# Side-chain chemistry at a minibinder interface with a response regulator receiver protein

The binding site on this response regulator receiver protein posed a problem of mixed chemistry. Helical isoleucines and leucines lay beside an arginine, small polar residues and glycine-rich stretches, where the backbone supplies much of the surface. A partner for such a site has to cover hydrocarbon while compensating polar groups for the water they lose.

Target sequence: MKKYDFLILGKNQSILEILIRLVNANENWNAVGFNHEKLAQDYFLENKPDFVLLSSGIEKNIEEEFTEFCLKIHPDVEVIEHFGGGSGLLQSEILDRLYKKGKL

The starting design was a 90-residue helical minibinder: MTFSEKVDELRRMFRAGEDRAAIDGLIDAMREFGLPEEIVELYAAILYDYLDQQANGGKPRPGQEPVPPAVVLELMSVAEEDYVLMLANQ

A model of the two together, with the target as the first chain:
């Protein structure tokens, strides 16, 4: 059974905790979250997660720099940006990315 | 009306500046559609912090975590996620 690892970066701690719970509700998914970019970068280097989720409230330049960092280290990572500002469901976005990669 | 359709309506109200009505409506909708009260109370606390912040000239009170409008919109999306999870676990 395939397991997927998620890194969540978010500035609002309450939202970060909610997102971690939502991802971890799927038994095949494991999320860890950070509210500081440096800690998230250190985790990414060591673990190379399959997904990076960027919560709302992160400055645009920081989002861009973090995304570039992740893609340089792990080109296959799926980065989901600006979650929570749109009408899309997180689960649906994750499954769509997995489908497009042939993992479903 | 589905929960998703209701949340879409509340999102439009919030974007139109009807902050209290949208937030009260979201809390009421979560209860009406049967989300667990523990989840509703968690979300409501954050939503009420936003309303308090706005009543204070857009500034959080000392010791209060800032709640920008983007966080309110994010909560509307994650409320839909919790509803889908609740249905999937029935």
């Amino acid at each position: 059974m395939k397991k997927y690892d998620f890194l969540i970066l978010g500035k609002n701690q309450s939202i970060l905790e909610i997102l971690i719970r939502l991802v971890n509700a799927n038994e095949n998914w494991n999320a860890v979250g950070f509210n500081h970019e440096k800690l998230a970068q250190d985790y990414f280097l060591e673990n190379k997660p399959d997904f990076v989720l960027l919560s709302s409230g992160i400055e645009k330049n920081i989002e861009e720099e973090f995304t570039e960092f992740c893609l340089k280290i792990h080109p296959d990572v799926e980065v989901i940006e600006h979650f929570g500002g749109g009408s899309g469901l997180l689960q649906s976005e994750i499954l769509d990315r997995l489908y497009k990669k042939g993992k479903l | 009306m589905t929960f998703s359709e209701k949340v879409d309506e509340l999102r439009r109200m919030f974007r139109a500046g009807e902050d209290r009505a949208a937030i009260d409506g979201l809390i009421d909708a979560m209860r009406e559609f049967g989300l667990p009260e523990e989840i509703v109370e968690l979300y409501a606390a954050i939503l009420y912090d936003y309303l308090d912040q706005q009543a204070n000239g857009g500034k959080p009170r000392p010791g209060q975590e800032p709640v920008p409008p983007a966080v309110v919109l994010e909560l509307m999306s994650v409320a839909e996620e919790d509803y889908v999870l609740m249905l999937a676990n029935q």

All structures and outcomes were computed, so statements about binding describe predicted interface quality and were not tested by experiment. Each variant added one substitution to the working design, the best sequence up to that point, and was compared with it.

## The target helix from S14 to R21

D82M, in binder helix 4, underperformed the starting design in silico. The aspartate had formed a salt bridge with target R21, which uncharged methionine cannot make. Loss of that pairing was a plausible cause, although the variant could not be placed reliably on the target and its contacts remained unknown.

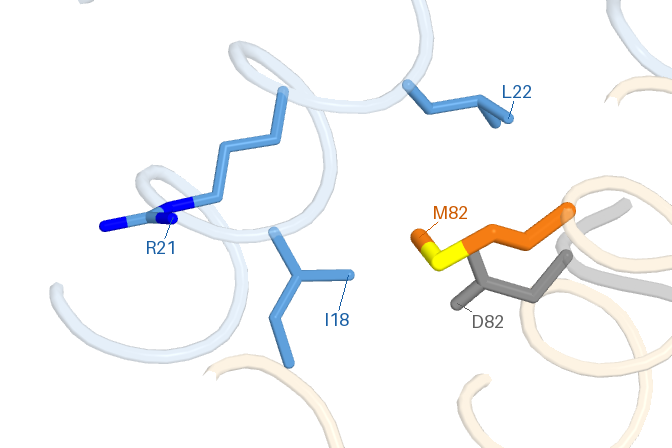
Binder substitution D82M, with the old side chain in gray, the new one in orange and target residues I18, R21 and L22 in blue. In every panel, a dashed line is a polar contact in that particular model; the text follows the consensus of the predictions, so the two can differ.

L42E, in helix 3, outperformed the starting design in silico by a wide margin and became the working design. Glutamate kept the contact that leucine had made with target I18 and added a salt bridge to target R21. Its methylene groups and charged tip probably suited this boundary between nonpolar and polar surface. Elsewhere, binder E65 gained a hydrogen bond to the backbone of target S14, while binder R15 lost its bond to the backbone of target G85.

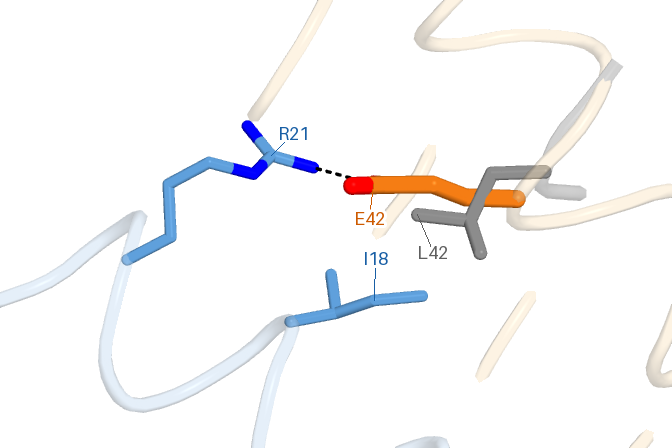
Binder substitution L42E with target I18 and R21.

With I46T, a turn further along helix 3, the binder underperformed the working design in silico. Isoleucine had rested against target S14, and threonine hydrogen-bonded to it instead. Binder E65 meanwhile lost its packing against target N12 and Q13 and its bond to the Q13 backbone. The new hydrogen bond apparently did not repay these losses, and isoleucine was retained.

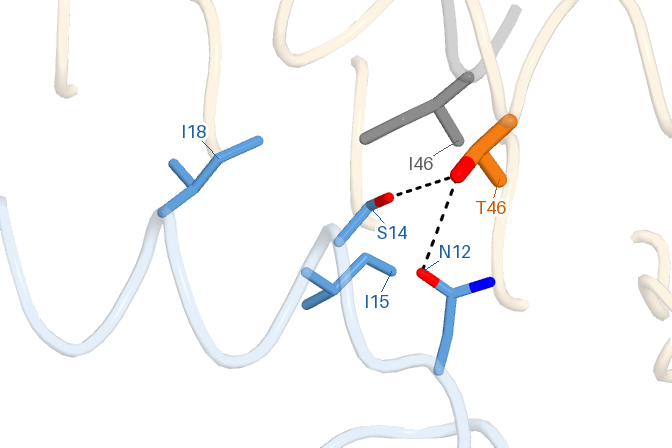
Binder substitution I46T with target N12, S14, I15 and I18.

## Binder helix 4 along the target surface

E81D outperformed the working design in silico and was carried forward alongside L42E. Like glutamate, aspartate lay against target L22, L89 and L90 and accepted a hydrogen bond from the L90 backbone, but it also bonded to the backbone of target Q91. Binder A70 gained contact with target S56 as well. Backbone amides at the start of a helix are good partners for a carboxylate, and the shorter, less flexible side chain may have met them more favorably.

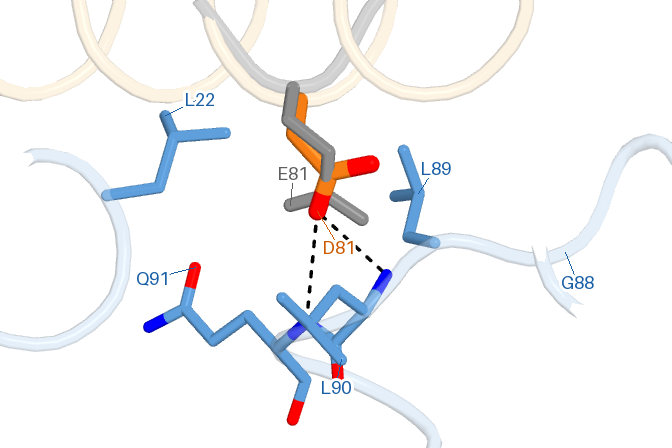
Binder substitution E81D with target L22, G88, L89, L90 and Q91.

The neighboring substitution E80Q performed on a par with the working design and was not kept. Glutamate had only grazed target L89, and glutamine was similarly marginal beside target S87 and L89. The charge at this peripheral position seemed to matter little.

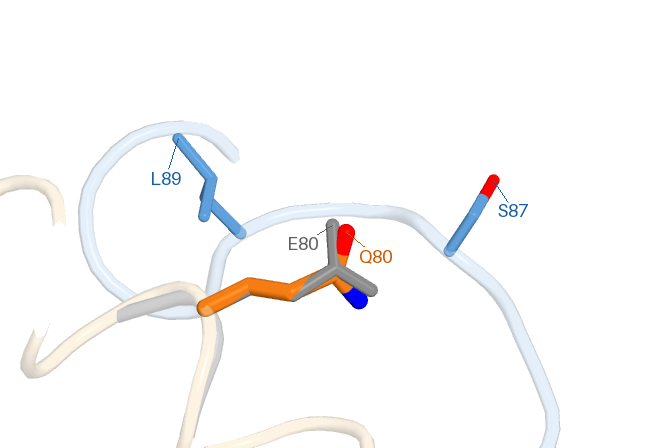
Binder substitution E80Q with target S87 and L89.

V71S made no appreciable difference in silico. Valine had sat against target N12 and I15, whereas the smaller serine only skimmed target I15 and S56. Target I15 also lost contact with binder E74 but gained it with binder I46, a rearrangement that may have cushioned the change. Valine stayed in place.

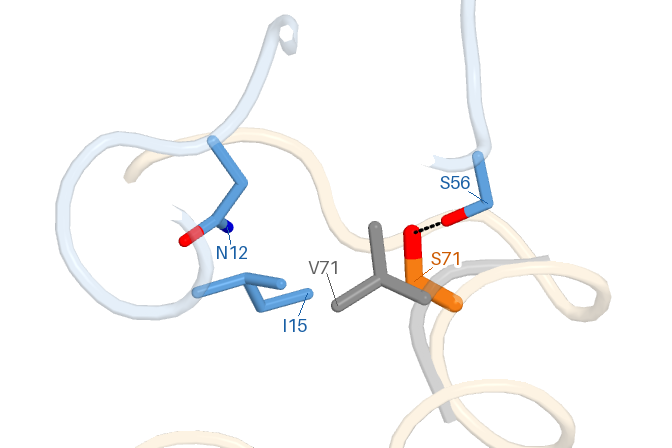
Binder substitution V71S with target N12, I15 and S56.

The L73M variant matched the working design without replacing it. Both leucine and methionine made only glancing contact with target G84, so exchanging these nonpolar side chains altered little at the interface.

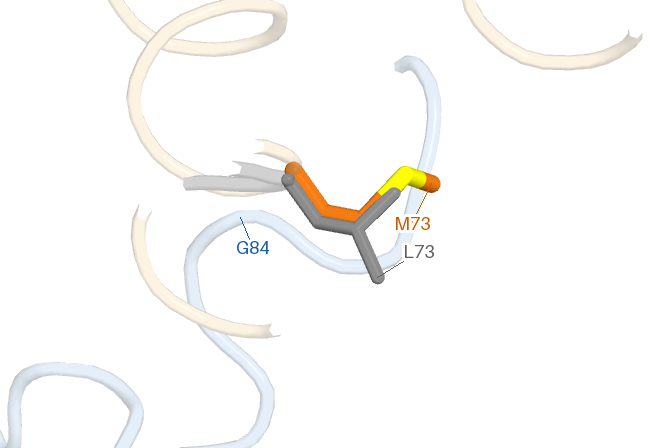
Binder substitution L73M with target G84.

## Binder helices 3 and 1

E42H came out level with the working design in silico. Histidine gave up the salt bridge to target R21, remained against target I18 and hydrogen-bonded to the backbone of target S14. This qualified the reading of L42E, because the salt bridge itself was evidently dispensable. The position more probably favored a side chain able both to cover I18 and to make a polar contact, which leucine could not do. Glutamate was retained.

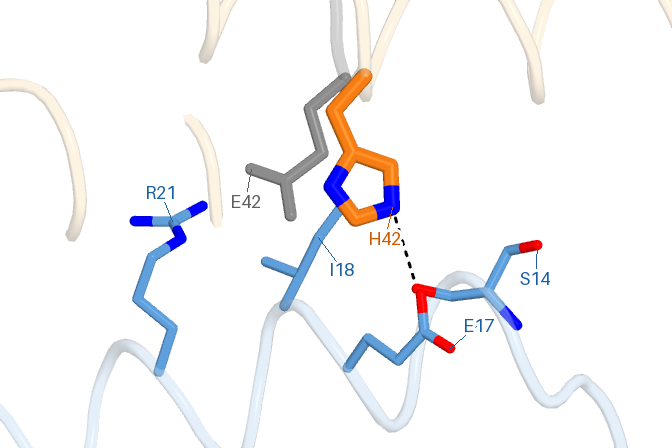
Binder substitution E42H with target S14, E17, I18 and R21.

In helix 1, R15I left predicted performance essentially unchanged and was set aside. The binder's arginine by then only brushed target G85, and isoleucine made no persistent contact, so there was presumably little to lose.

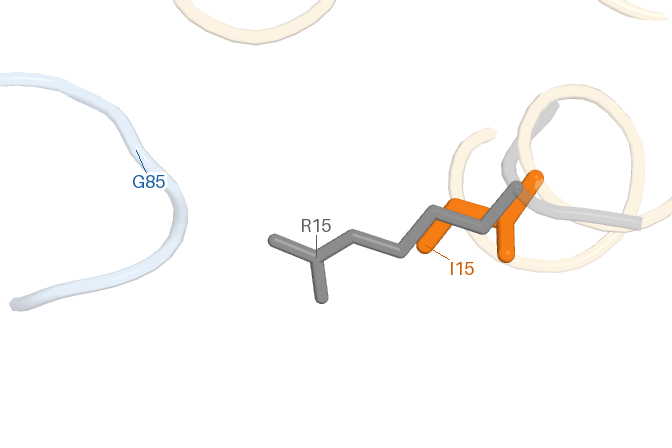
Binder substitution R15I with target G85.

## The target loops around N12 and S56

V71Q, in helix 4, neither outperformed nor underperformed the working design in silico. Glutamine kept valine's contact with target I15, exchanged target N12 for S56, and formed hydrogen bonds to target S55 and the S56 backbone. The cost of removing water from the amide may have offset those bonds, as may the lost contacts of binder A70 with target S56 and binder E74 with target I15. The substitution was not adopted.

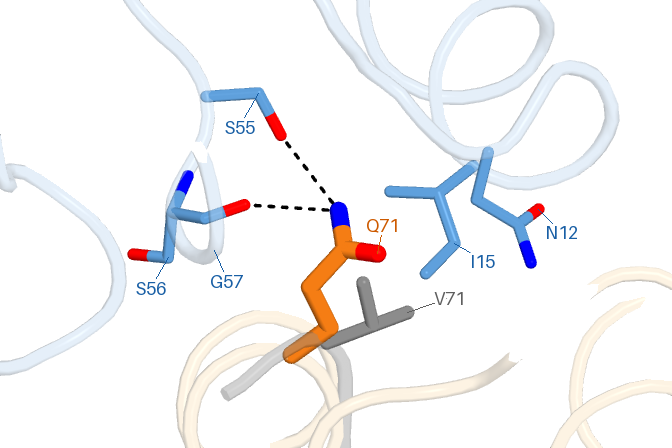
Binder substitution V71Q with target N12, I15, S55, S56 and G57.

P66V, in the binder loop preceding helix 4, was also neutral, and proline stayed. The hydrogen bond to target N12 came from the binder's backbone and survived the change of side chain, which probably explained the tolerance.

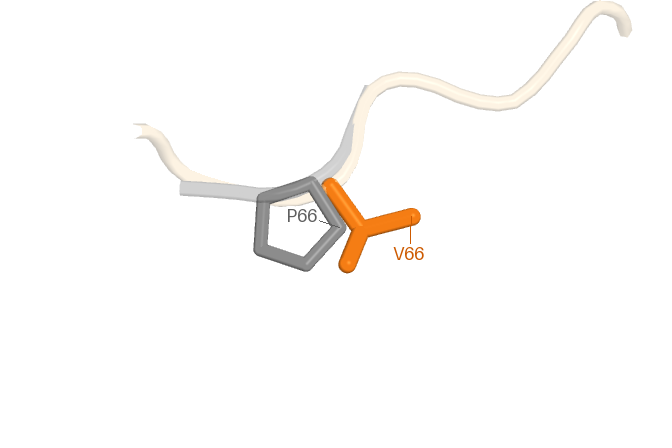
Binder substitution P66V, with no target residue near enough to be drawn.

## The nonpolar patch and its surroundings

A45S, in helix 3, tied with the working design in silico and was not carried forward. Neither alanine nor serine engaged the target consistently, leaving the added hydroxyl without a steady partner across the interface.

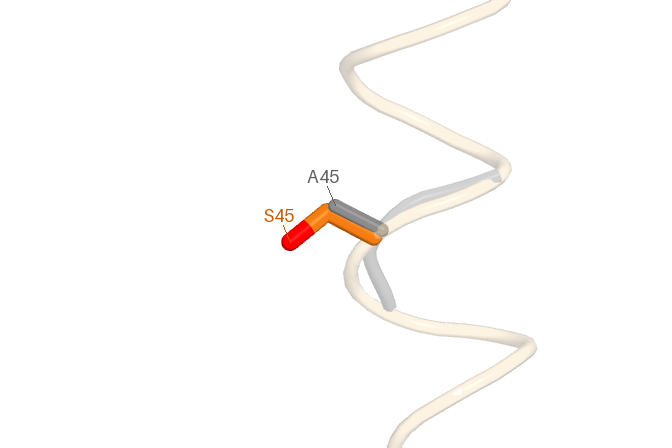
Binder substitution A45S, with no target residue within drawing range.

V78W, in helix 4, underperformed in silico and was discarded. Valine had contacted target L22, while tryptophan spread across target I15, I18, L19 and L22. At the same time, binder E65 lost its packing against target Q13 and its hydrogen bonds to the backbone of target Q13 and S14. The bulky ring may have shifted the binder enough to loosen this loop, so that wider nonpolar coverage came at a net cost.

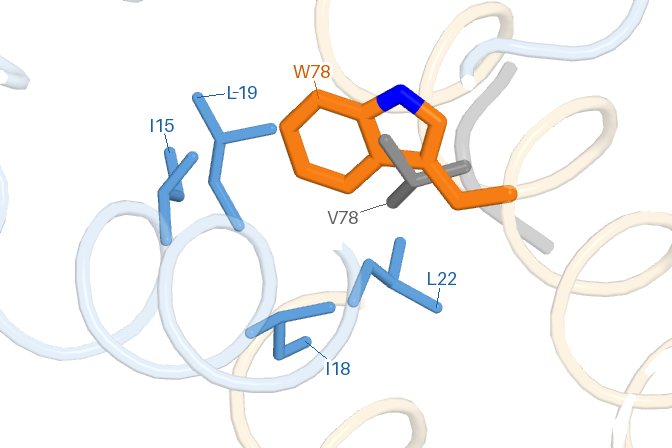
Binder substitution V78W with target I15, I18, L19 and L22.

The helix 1 variant D8L was comparable to the working design, which again stood. Neither residue held a lasting contact with the target, consistent with the indifference to replacing a charge with hydrocarbon.

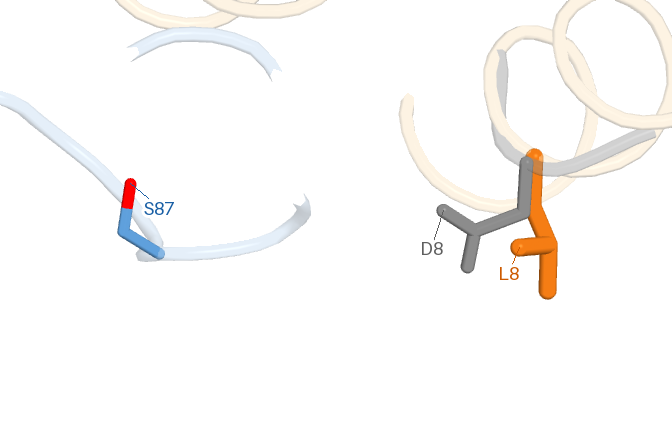
Binder substitution D8L with target S87.

V71L, in helix 4, likewise performed about as well as the working design and was not kept. Leucine preserved valine's contacts with target N12 and I15 and extended to target S56, while binder A70 and E74 lost contact with target S56 and I15, respectively. Together with serine and glutamine, it suggested that this position accepted a range of sizes and polarities, with nearby contacts redistributing around each.

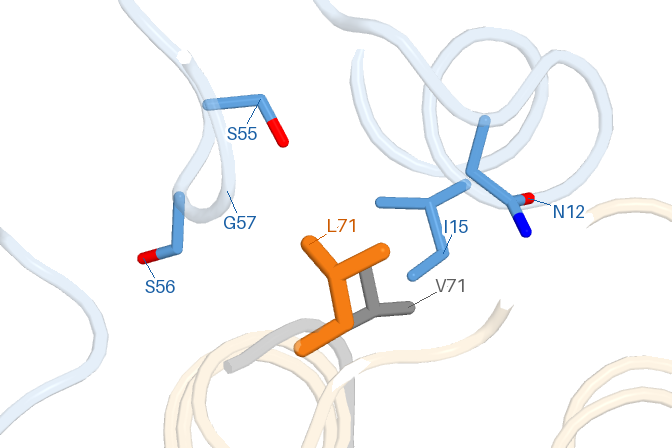
Binder substitution V71L with target N12, I15, S55, S56 and G57.

Y43V, in helix 3, underperformed the working design in silico by a large margin. Tyrosine had lain against target I18, and the much shorter valine made no sustained contact with the target. Binder V78 picked up contact with I18 without rescuing the variant, and binder V84 lost contact with target L89. The reach of the aromatic side chain probably helped to seat the binder, and tyrosine was retained.

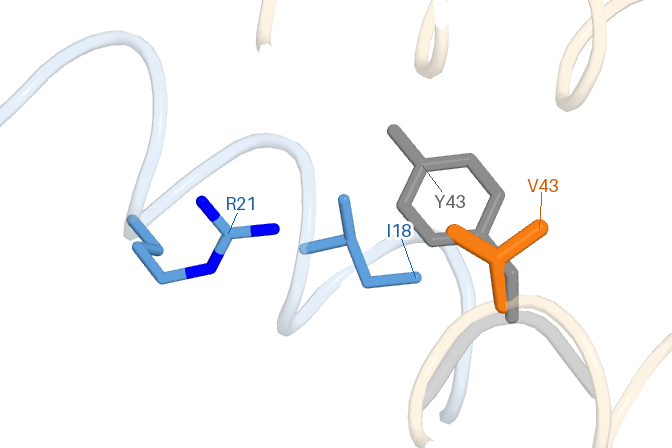
Binder substitution Y43V with target I18 and R21.

## The interface as a whole

The best design overall combined L42E and E81D. It far outperformed the starting design in silico, and its interface was predicted with confidence.

Final sequence: MTFSEKVDELRRMFRAGEDRAAIDGLIDAMREFGLPEEIVEEYAAILYDYLDQQANGGKPRPGQEPVPPAVVLELMSVAEDDYVLMLANQ

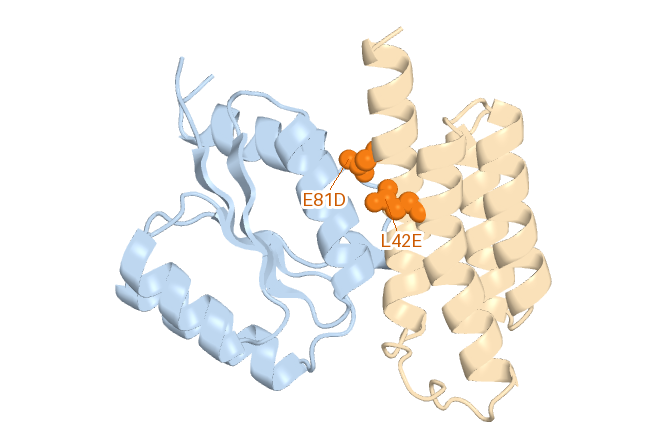
The final complex, with the target in pale blue, the binder in pale orange and the substituted side chains E42 and D81 as orange spheres.

The predictions favored a binder that covered the target's nonpolar patch and made polar contacts around its edge. Binder Y43 covered target I18, binder V71, E74 and L75 met target I15, and binder V78 met target L22. At the edge, the preferred side chains were a polar one with some reach at binder position 42, either glutamate or histidine, a short carboxylate at 81 facing the backbone of target L90 and Q91, and aspartate at 82 paired with target R21. Binder E65 and E74 supplied further hydrogen bonds around target Q13 and S55, respectively, although neither was varied.

The changes to avoid, according to the predictions, were shortening the tyrosine at binder position 43 to valine, replacing the acid at 82 with a nonpolar residue, putting a smaller polar residue in place of isoleucine at 46, and enlarging the compact valine at 78 to tryptophan. Binder positions 8, 15, 45, 66, 71, 73 and 80 tolerated the substitutions tried but gained nothing from them. Added contacts alone did not ensure better predicted binding, and the favored substitutions were those that added a polar interaction while preserving the residue's own packing and the hold of the binder's E65 loop.